# Side chains at the interface of a minibinder and a MaoC family dehydratase domain

The target was the MaoC family dehydratase N-terminal domain-containing protein from Roseovarius indicus.

Target sequence: MTGDTHLDQGLVGRRLPPLDYAVETGQLRFFAQVVGETDPVCHDIGAARAAGYRSIVAPPTFPFSALRGATADMPVVAALGLDAAGVNRLLHGEQEFDLLGPICAGDRLSIEERITAITPRKGGALEIVSTATRITNQLGDEVARMRMQLVYRVPDPTP

Starting minibinder: RRQTIIIRFPPQYLGDEVDENEVESELGIRVRVRDDDLDDEERRREQRKLARQAAVVYALFLAR

Predicted starting complex, target first:
């Protein structure tokens, strides 16, 4: 499936601009409340420290928001060179997370993403943009890995 | 300890098969958890929780 895609195959291997994210206590408490997380380690610093954490702990879904929620344009969108019409053809497909360590209030995260594949599907009507993301904290610990698939709907050649 | 969470968004239904091991949110977001230390009941409970959370994250942070 290499070579003849609507999206540029030369982008495979492209490292996207890295993101830095400061995990603030108030934002994390708000996130835990909004998603309905009930575990006390996500809300109460005393409970979190008694359990051995540096501070309150991010719910498992937090890396999903930390990577996706902050910008008007995702770095992968800019890398693909899409205009407004092209962005409307790009949909979320699948995300896979390996949770490797805790994310706590007060952490500083480094988020590094790259494009790993652009794969035609459905006879070329769809192209799957695959990315891989590595999240590390201020201590050098890898806390999460993510693999993401975006679904690009190739323009219909007939008006 | 390692836990893998797989989240599928509704557009992936374009021809994809239903996975009986996934739990679906009210917005159609599907979640599967792989964690060797969970039994089936624990895994399904975690999947239900994470499907609800993923739907909220999508609605508030990712939907345009």
């Amino acid at each position: 499936m290499t070579g003849d895609t609507h999206l540029d195959q030369g982008l495979v291997g492209r490292r996207l601009p890295p993101l830095d994210y400061a995990v603030e206590t108030g934002q994390l408490r708000f996130f835990a409340q909004v998603v309905g997380e009930t575990d006390p380690v996500c809300h109460d610093i005393g409970a979190a420290r008694a359990a051995g954490y540096r501070s309150i702990v991010a719910p498992p879904t937090f890396p999903f928001s930390a990577l996706r929620g902050a910008t008007a344009d995702m770095p992968v969108v800019a890398a693909l060179g899409l205009d407004a019409a092209g962005v409307n053809r790009l949909l979320h497909g699948e995300q896979e997370f390996d949770l490797l360590g805790p994310i706590c209030a007060g952490d500083r995260l480094s988020i590094e993403e790259r494009i790993t594949a652009i794969t035609p599907r459905k006879g070329g009507a769809l192209e799957i943009v695959s990315t891989a993301t590595r999240i590390t904290n201020q201590l050098g610990d890898e806390v999460a890995r993510m693999r993401m698939q975006l679904v690009y709907r190739v323009p219909d050649p007939t008006p | 300890r390692r836990q893998t969470i797989i989240i599928r968004f509704p557009p992936q239904y374009l021809g994809d098969e239903v996975d009986e091991n996934e739990v679906e949110s009210e917005l159609g977001i599907r979640v599967r958890v792989r964690d060797d230390d969970l039994d089936d009941e624990e895994r399904r409970r975690e999947q239900r929780k994470l499907a609800r959370q993923a739907a909220v994250v999508y609605a508030l942070f990712l939907a345009r």

All structures and outcomes below were predicted computationally, and none was tested by experiment.

## Step 1: I7→E and R8→F

In the binder's first strand, I7 lay against target F64 and F97 and made a backbone hydrogen bond to Q95, while R8 formed a salt bridge with target E94. The double substitution underperformed in silico, leaving the starting design as the reference. F8 reached target F64 and H92, but E7 sat near the like-charged E94, and the binder's Q3 and T4 lost hydrogen bonds. Trading attraction for repulsion probably disturbed the pairing of binder and target strands.

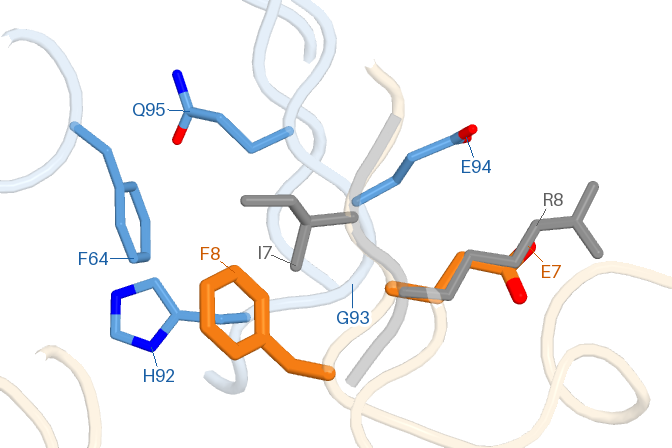
I7→E and R8→F near target F64 and H92 to Q95, with the old binder laid onto the new pose, old side chains gray, new ones orange and target residues blue. Dashes in these pictures mark polar contacts in a single prediction; a bond that most other predictions lack is treated as absent in the text.

## Step 2: T4→Y, F9→N and K49→N

On the binder's strand, T4 touched target E96 and hydrogen-bonded to D98; F9 contacted target F64, H92, G93 and Q95. In the helix, K49 paired with target E37. The predicted effect was negative. Y4 shifted to target F97 and L99, N9 made only a hydrogen bond to the H92 backbone, and N49 hardly reached E37. Losing both aromatic packing and a salt bridge may have been costly.

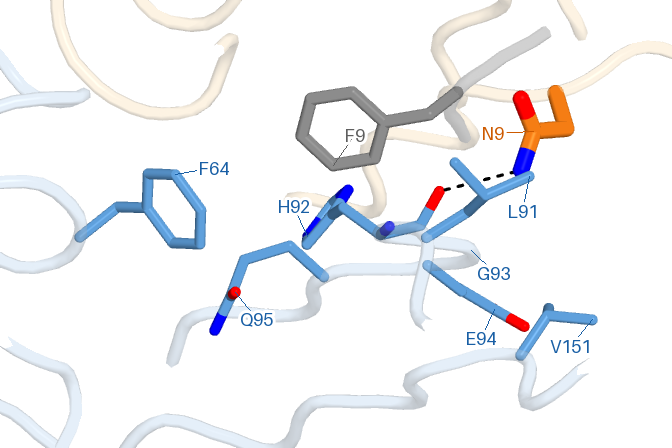
F9→N beside target F64, L91 to Q95 and V151.

## Step 3: R2→L and R34→A

R2, near the binder's N-terminus, rested on target L100, and R34, in its third strand, formed a salt bridge with target E96. By the model, the variant was less likely to bind. L2 moved to target D98, and A34 had no stable partner. Removing two positive charges plausibly weakened attraction to the acidic target strand.

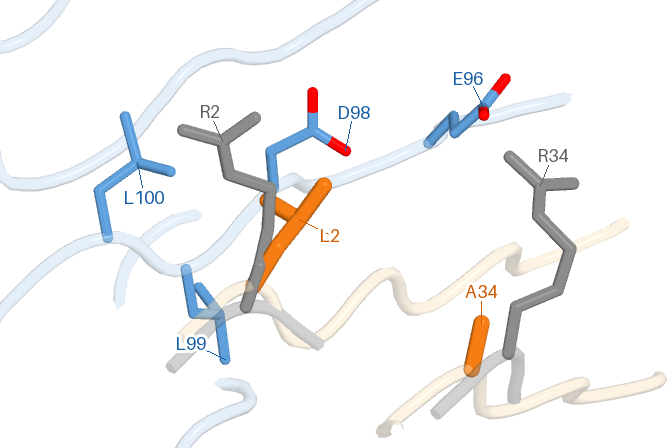
R2→L and R34→A with target E96 and D98 to L100.

## Step 4: D16→E and L50→P

The binder's loop residue D16 had no lasting target contact, whereas helical L50 leaned on target P60. This design was expected to be a weaker binder. E16 remained free, P50 only grazed target T61, and the binder's I7 and F9 lost target F64. Proline probably removed useful packing and may have distorted the helix.

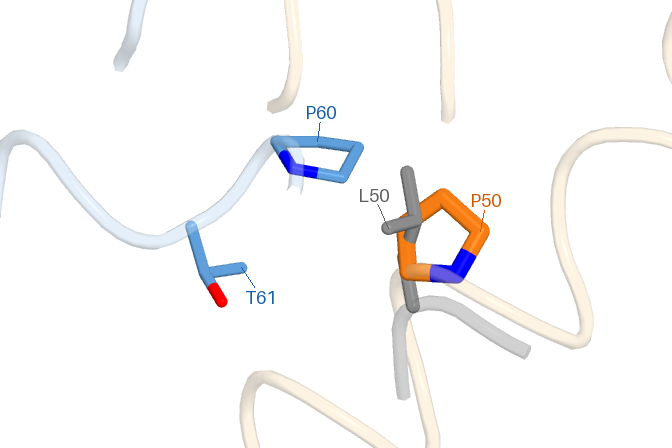
L50→P beside target P60 and T61.

## Step 5: I5→K and I7→L

Binder I5 and I7 made backbone hydrogen bonds to target F97 and Q95, respectively; I5 also touched L99, and I7 touched F64 and F97. The pair underperformed in silico. K5 retained L99 and L7 retained F97, but both backbone bonds disappeared. Isoleucine's β-branched side chain favors extended strands, which may explain the loosening.

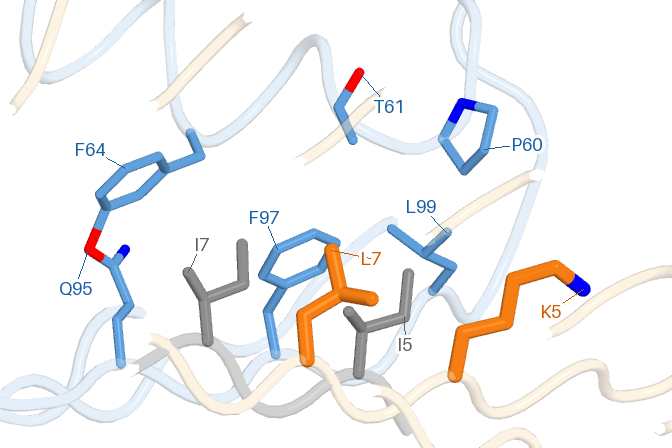
I5→K and I7→L among target P60, F64, Q95, F97 and L99.

## Step 6: I6→E and I7→L

Binder I6 lay across target E94 and E96, next to I7 and its contacts with target F64, Q95 and F97. The model made this variant less likely to bind. L7 preserved all of isoleucine's contacts this time, while E6 pressed against the like-charged E96. Repulsion was thus the likelier cause.

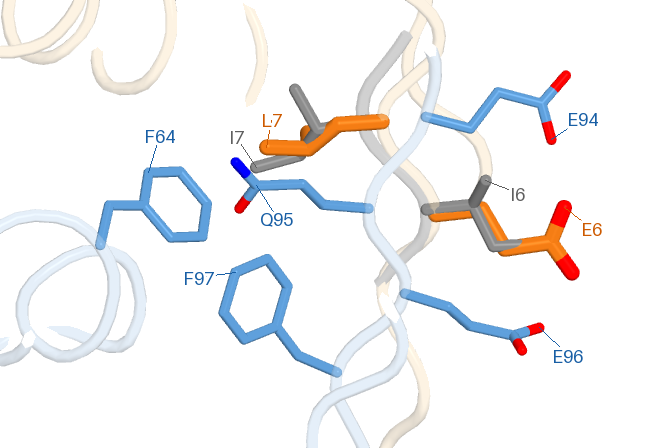
I6→E and I7→L beside target F64 and E94 to F97.

## Step 7: R8→K, R52→P and Q53→H

Binder R8 held its salt bridge with target E94. In the helix, R52 had no steady partner, and Q53 touched target V35 and T61 and hydrogen-bonded to E37 and T61. The triple substitution outperformed the reference in silico and replaced it.

K8 still touched E94, without the salt bridge. P52 met V35, and H53 fitted against V35, P60 and T61, hydrogen-bonding to T61 and the P60 backbone. Binder L60 also gained target F64, although I7 lost F64 and F97. A better-seated helix may have outweighed the losses, but no substitution could be credited alone.

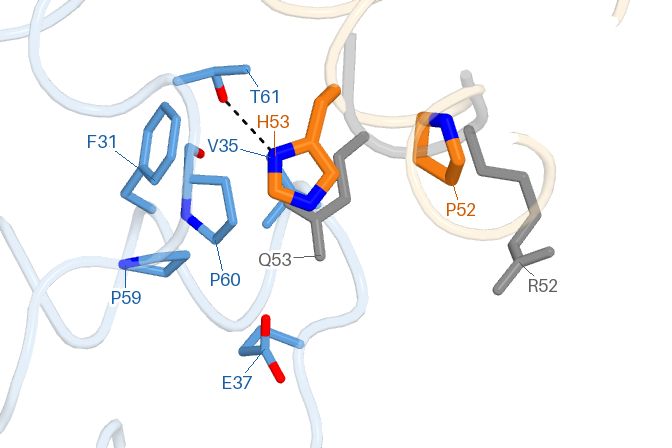
R52→P and Q53→H near target F31, V35, E37 and P59 to T61.

## Step 8: H53→E and F61→I

In the new reference, binder H53 lay against target V35, P60 and T61, and binder F61, late in the helix, now occupied a site lined by target M74, L90, L91, H92 and L150. The predicted effect of replacing both was negative. E53 kept the packing but approached the like-charged E37. I61 reached only target F64, M74 and H92, and binder R64 lost its contacts. Repulsion and an underfilled hydrophobic site were both plausible causes.

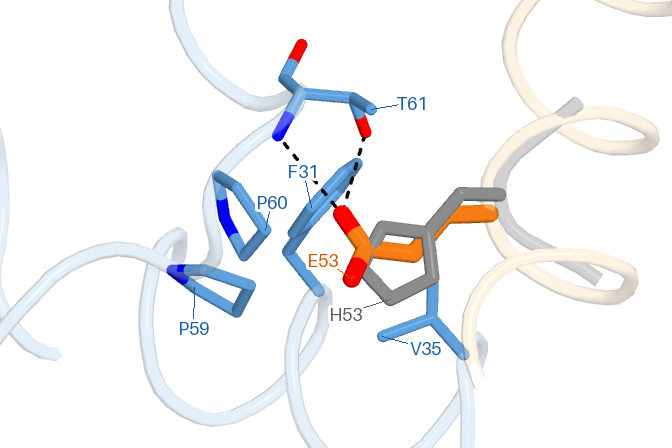
H53→E near target F31, V35 and P59 to T61.

## Step 9: Q12→E and L50→F

Binder Q12, in a loop, had no stable contact, and L50 now only brushed target P60 and T61. The result was expected to be a weaker binder. E12 stayed unengaged. F50 settled onto P60 and T61, but binder H53 lost both its packing and its hydrogen bond with P60, suggesting that the larger ring crowded it.

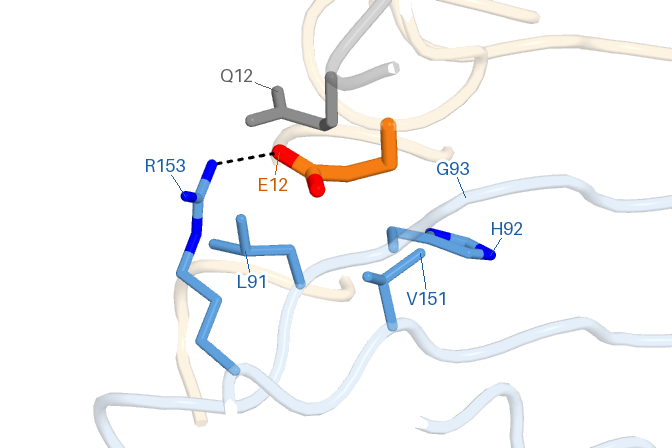
Q12→E near target L91 to G93, V151 and R153.

## Step 10: Q3→M and E17→P

Q3, early in the binder's strand, made a backbone hydrogen bond to target L99; E17 sat in a loop without steady contacts. This variant was more likely to bind, by the model, and became the reference. M3 kept the bond and added side-chain packing on L99, a natural partner for methionine. Binder P11 gained target V151, while H53 lost its hydrogen bond to P60. P17 made no lasting contact but may have stiffened the loop, so the credit could not be divided.

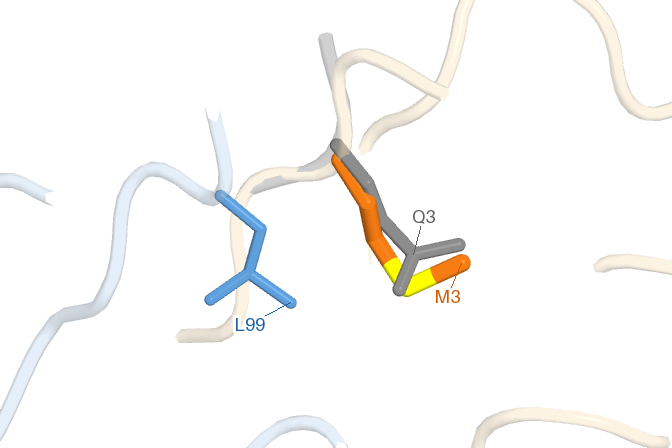
Q3→M beside target L99.

## Step 11: M3→D and I5→K

Binder M3 and I5 engaged target L99 and F97, respectively, through both backbone and side chain. The substitutions underperformed in silico. Those contacts survived, and K5 added target P60 and L99, so lost contacts offered no explanation. Charged groups may simply have been unfavorable against this nonpolar surface.

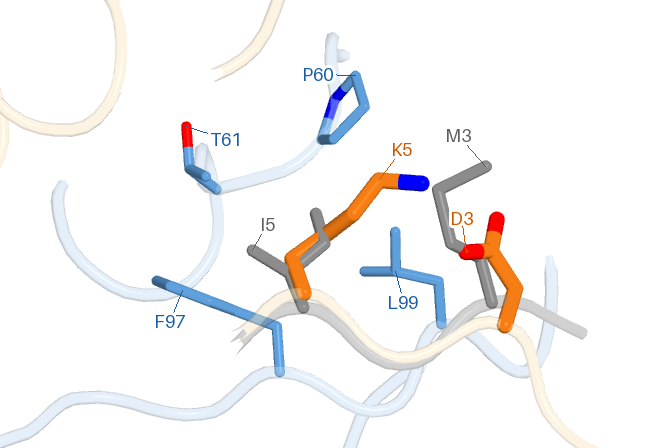
M3→D and I5→K with target P60, T61, F97 and L99.

## Step 12: K8→L and F9→W

Binder K8 touched target E94, and F9 lay along target H92, G93 and E94 with a backbone hydrogen bond to G93. The predicted effect was strongly negative. L8 and W9 kept these contacts, and W9 added Q95, but binder P11 lost target L91 and V151, and Q12 lost a hydrogen bond to E94. The larger ring may have displaced the following loop, while leucine removed a positive charge beside E94.

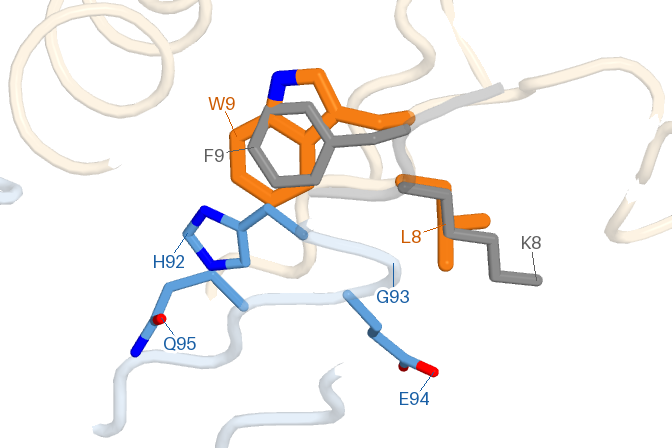
K8→L and F9→W along target H92 to Q95.

## Step 13: D36→E, E41→A and R45→A

Neither the binder's loop residue D36 nor helical E41 and R45 touched the target consistently. The predicted effect was neutral, and the reference was kept. The replacements also stayed clear of the target, which probably explained the tolerance.

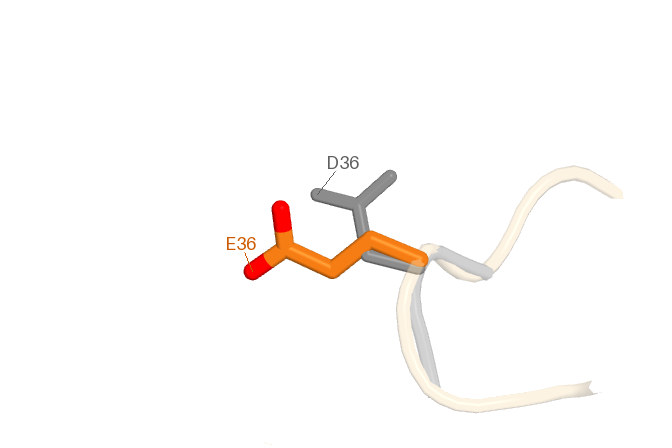
D36→E, with no target residue close enough to be drawn.

## Step 14: L50→N, H53→M and L60→Q

Along the binder's helix, L50 touched target P60, H53 met target V35, P60 and T61, and L60 lay on target F64 and S65. The variant was expected to be a weaker binder. N50 made only glancing contact, M53 packed but lacked histidine's hydrogen bond to T61, and Q60 added one to S65. That bond and a salt bridge from binder K49 to target E37 apparently could not offset the missing T61 bond and the loss of two leucines.

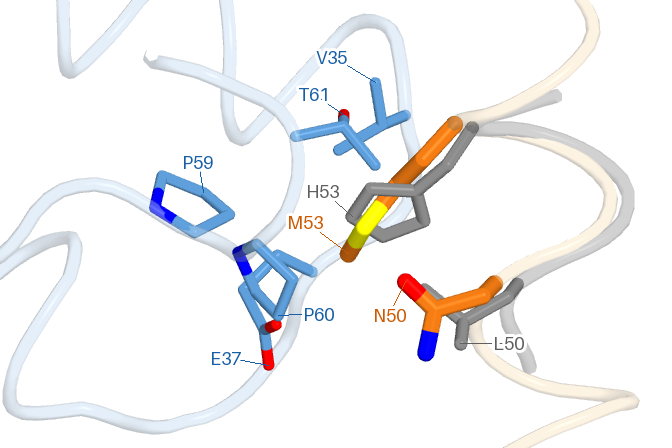
L50→N and H53→M near target V35, E37 and P59 to T61.

## Step 15: F61→L, A63→R and R64→K

At the binder's C-terminal end, F61 filled its hydrophobic site, the A63 backbone bonded to target R68, and R64 touched target M74 and hydrogen-bonded to the V87 and L90 backbones. By the model, the variant was less likely to bind. L61 kept only target M74, H92 and L150, and R63 and K64 had no steady partners. Leucine, like isoleucine earlier, seemed too small, and lysine probably could not reproduce arginine's hydrogen bonding.

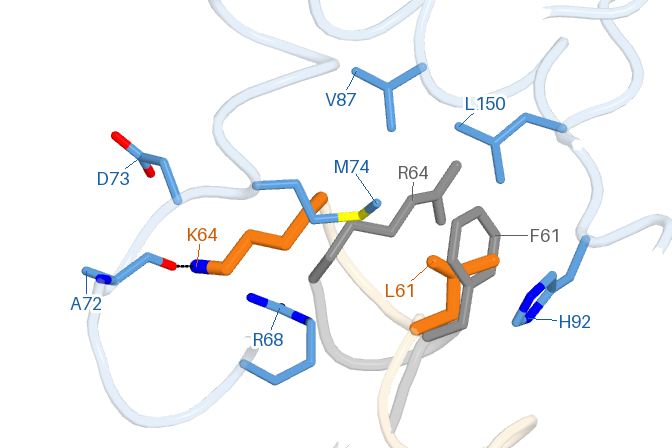
F61→L and R64→K near target R68, M74, V87, H92 and L150.

## Step 16: I7→L, F9→V and L50→E

Binder I7 and F9 made backbone hydrogen bonds to target Q95 and G93; F9 also covered H92 to E94, and L50 touched target P60. This design underperformed by a wide margin in silico. Both bonds persisted, L7 reached target F97, and E50 still touched P60. V9, however, lost the ring's packing, and binder P11 again left target L91 and V151. With asparagine and tryptophan also appearing in losing variants, position 9 seemed to suit phenylalanine's size, although it was never changed alone.

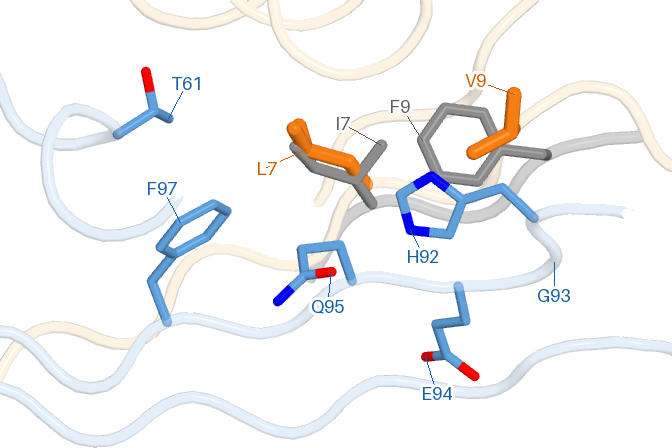
I7→L and F9→V beside target T61, H92 to Q95 and F97.

## What the target favors

The best design came from step 10 and carried Q3→M, R8→K, E17→P, R52→P and Q53→H. It far outperformed the starting design in silico, with a confidently predicted interface.

Final minibinder: RRMTIIIKFPPQYLGDPVDENEVESELGIRVRVRDDDLDDEERRREQRKLAPHAAVVYALFLAR

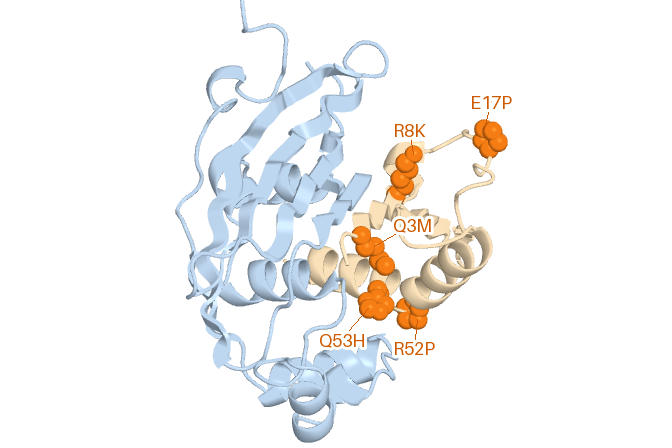
The final complex, with the target pale blue, the binder pale orange and side chains that differ from the start as orange spheres.

The predictions favored a binder strand paired through positions 3, 5, 7 and 9 with the backbone of target L99, F97, Q95 and G93. Methionine at 3, isoleucine at 5 to 7 and phenylalanine at 9 suited this strand, with P11 resting on target L91 and V151. Positive residues at 2, 8 and 34 appeared compatible with the acidic target surface.

On the binder's helix, the predictions favored leucine at 50, proline at 52 and histidine at 53 against target V35, P60 and T61, and leucine at 60 against target F64. Phenylalanine at 61 filled the site around target M74, L90 and L150, with arginine at 64 bonding to the nearby target backbone.

Since substitutions always came in groups, these preferences remained inferences. The predictions argued against acidic side chains near target E37, E94 or E96, charges at binder positions 3 and 5, a larger or smaller residue at 9, and a smaller one at 61. Positions 36, 41 and 45 tolerated the changes tried.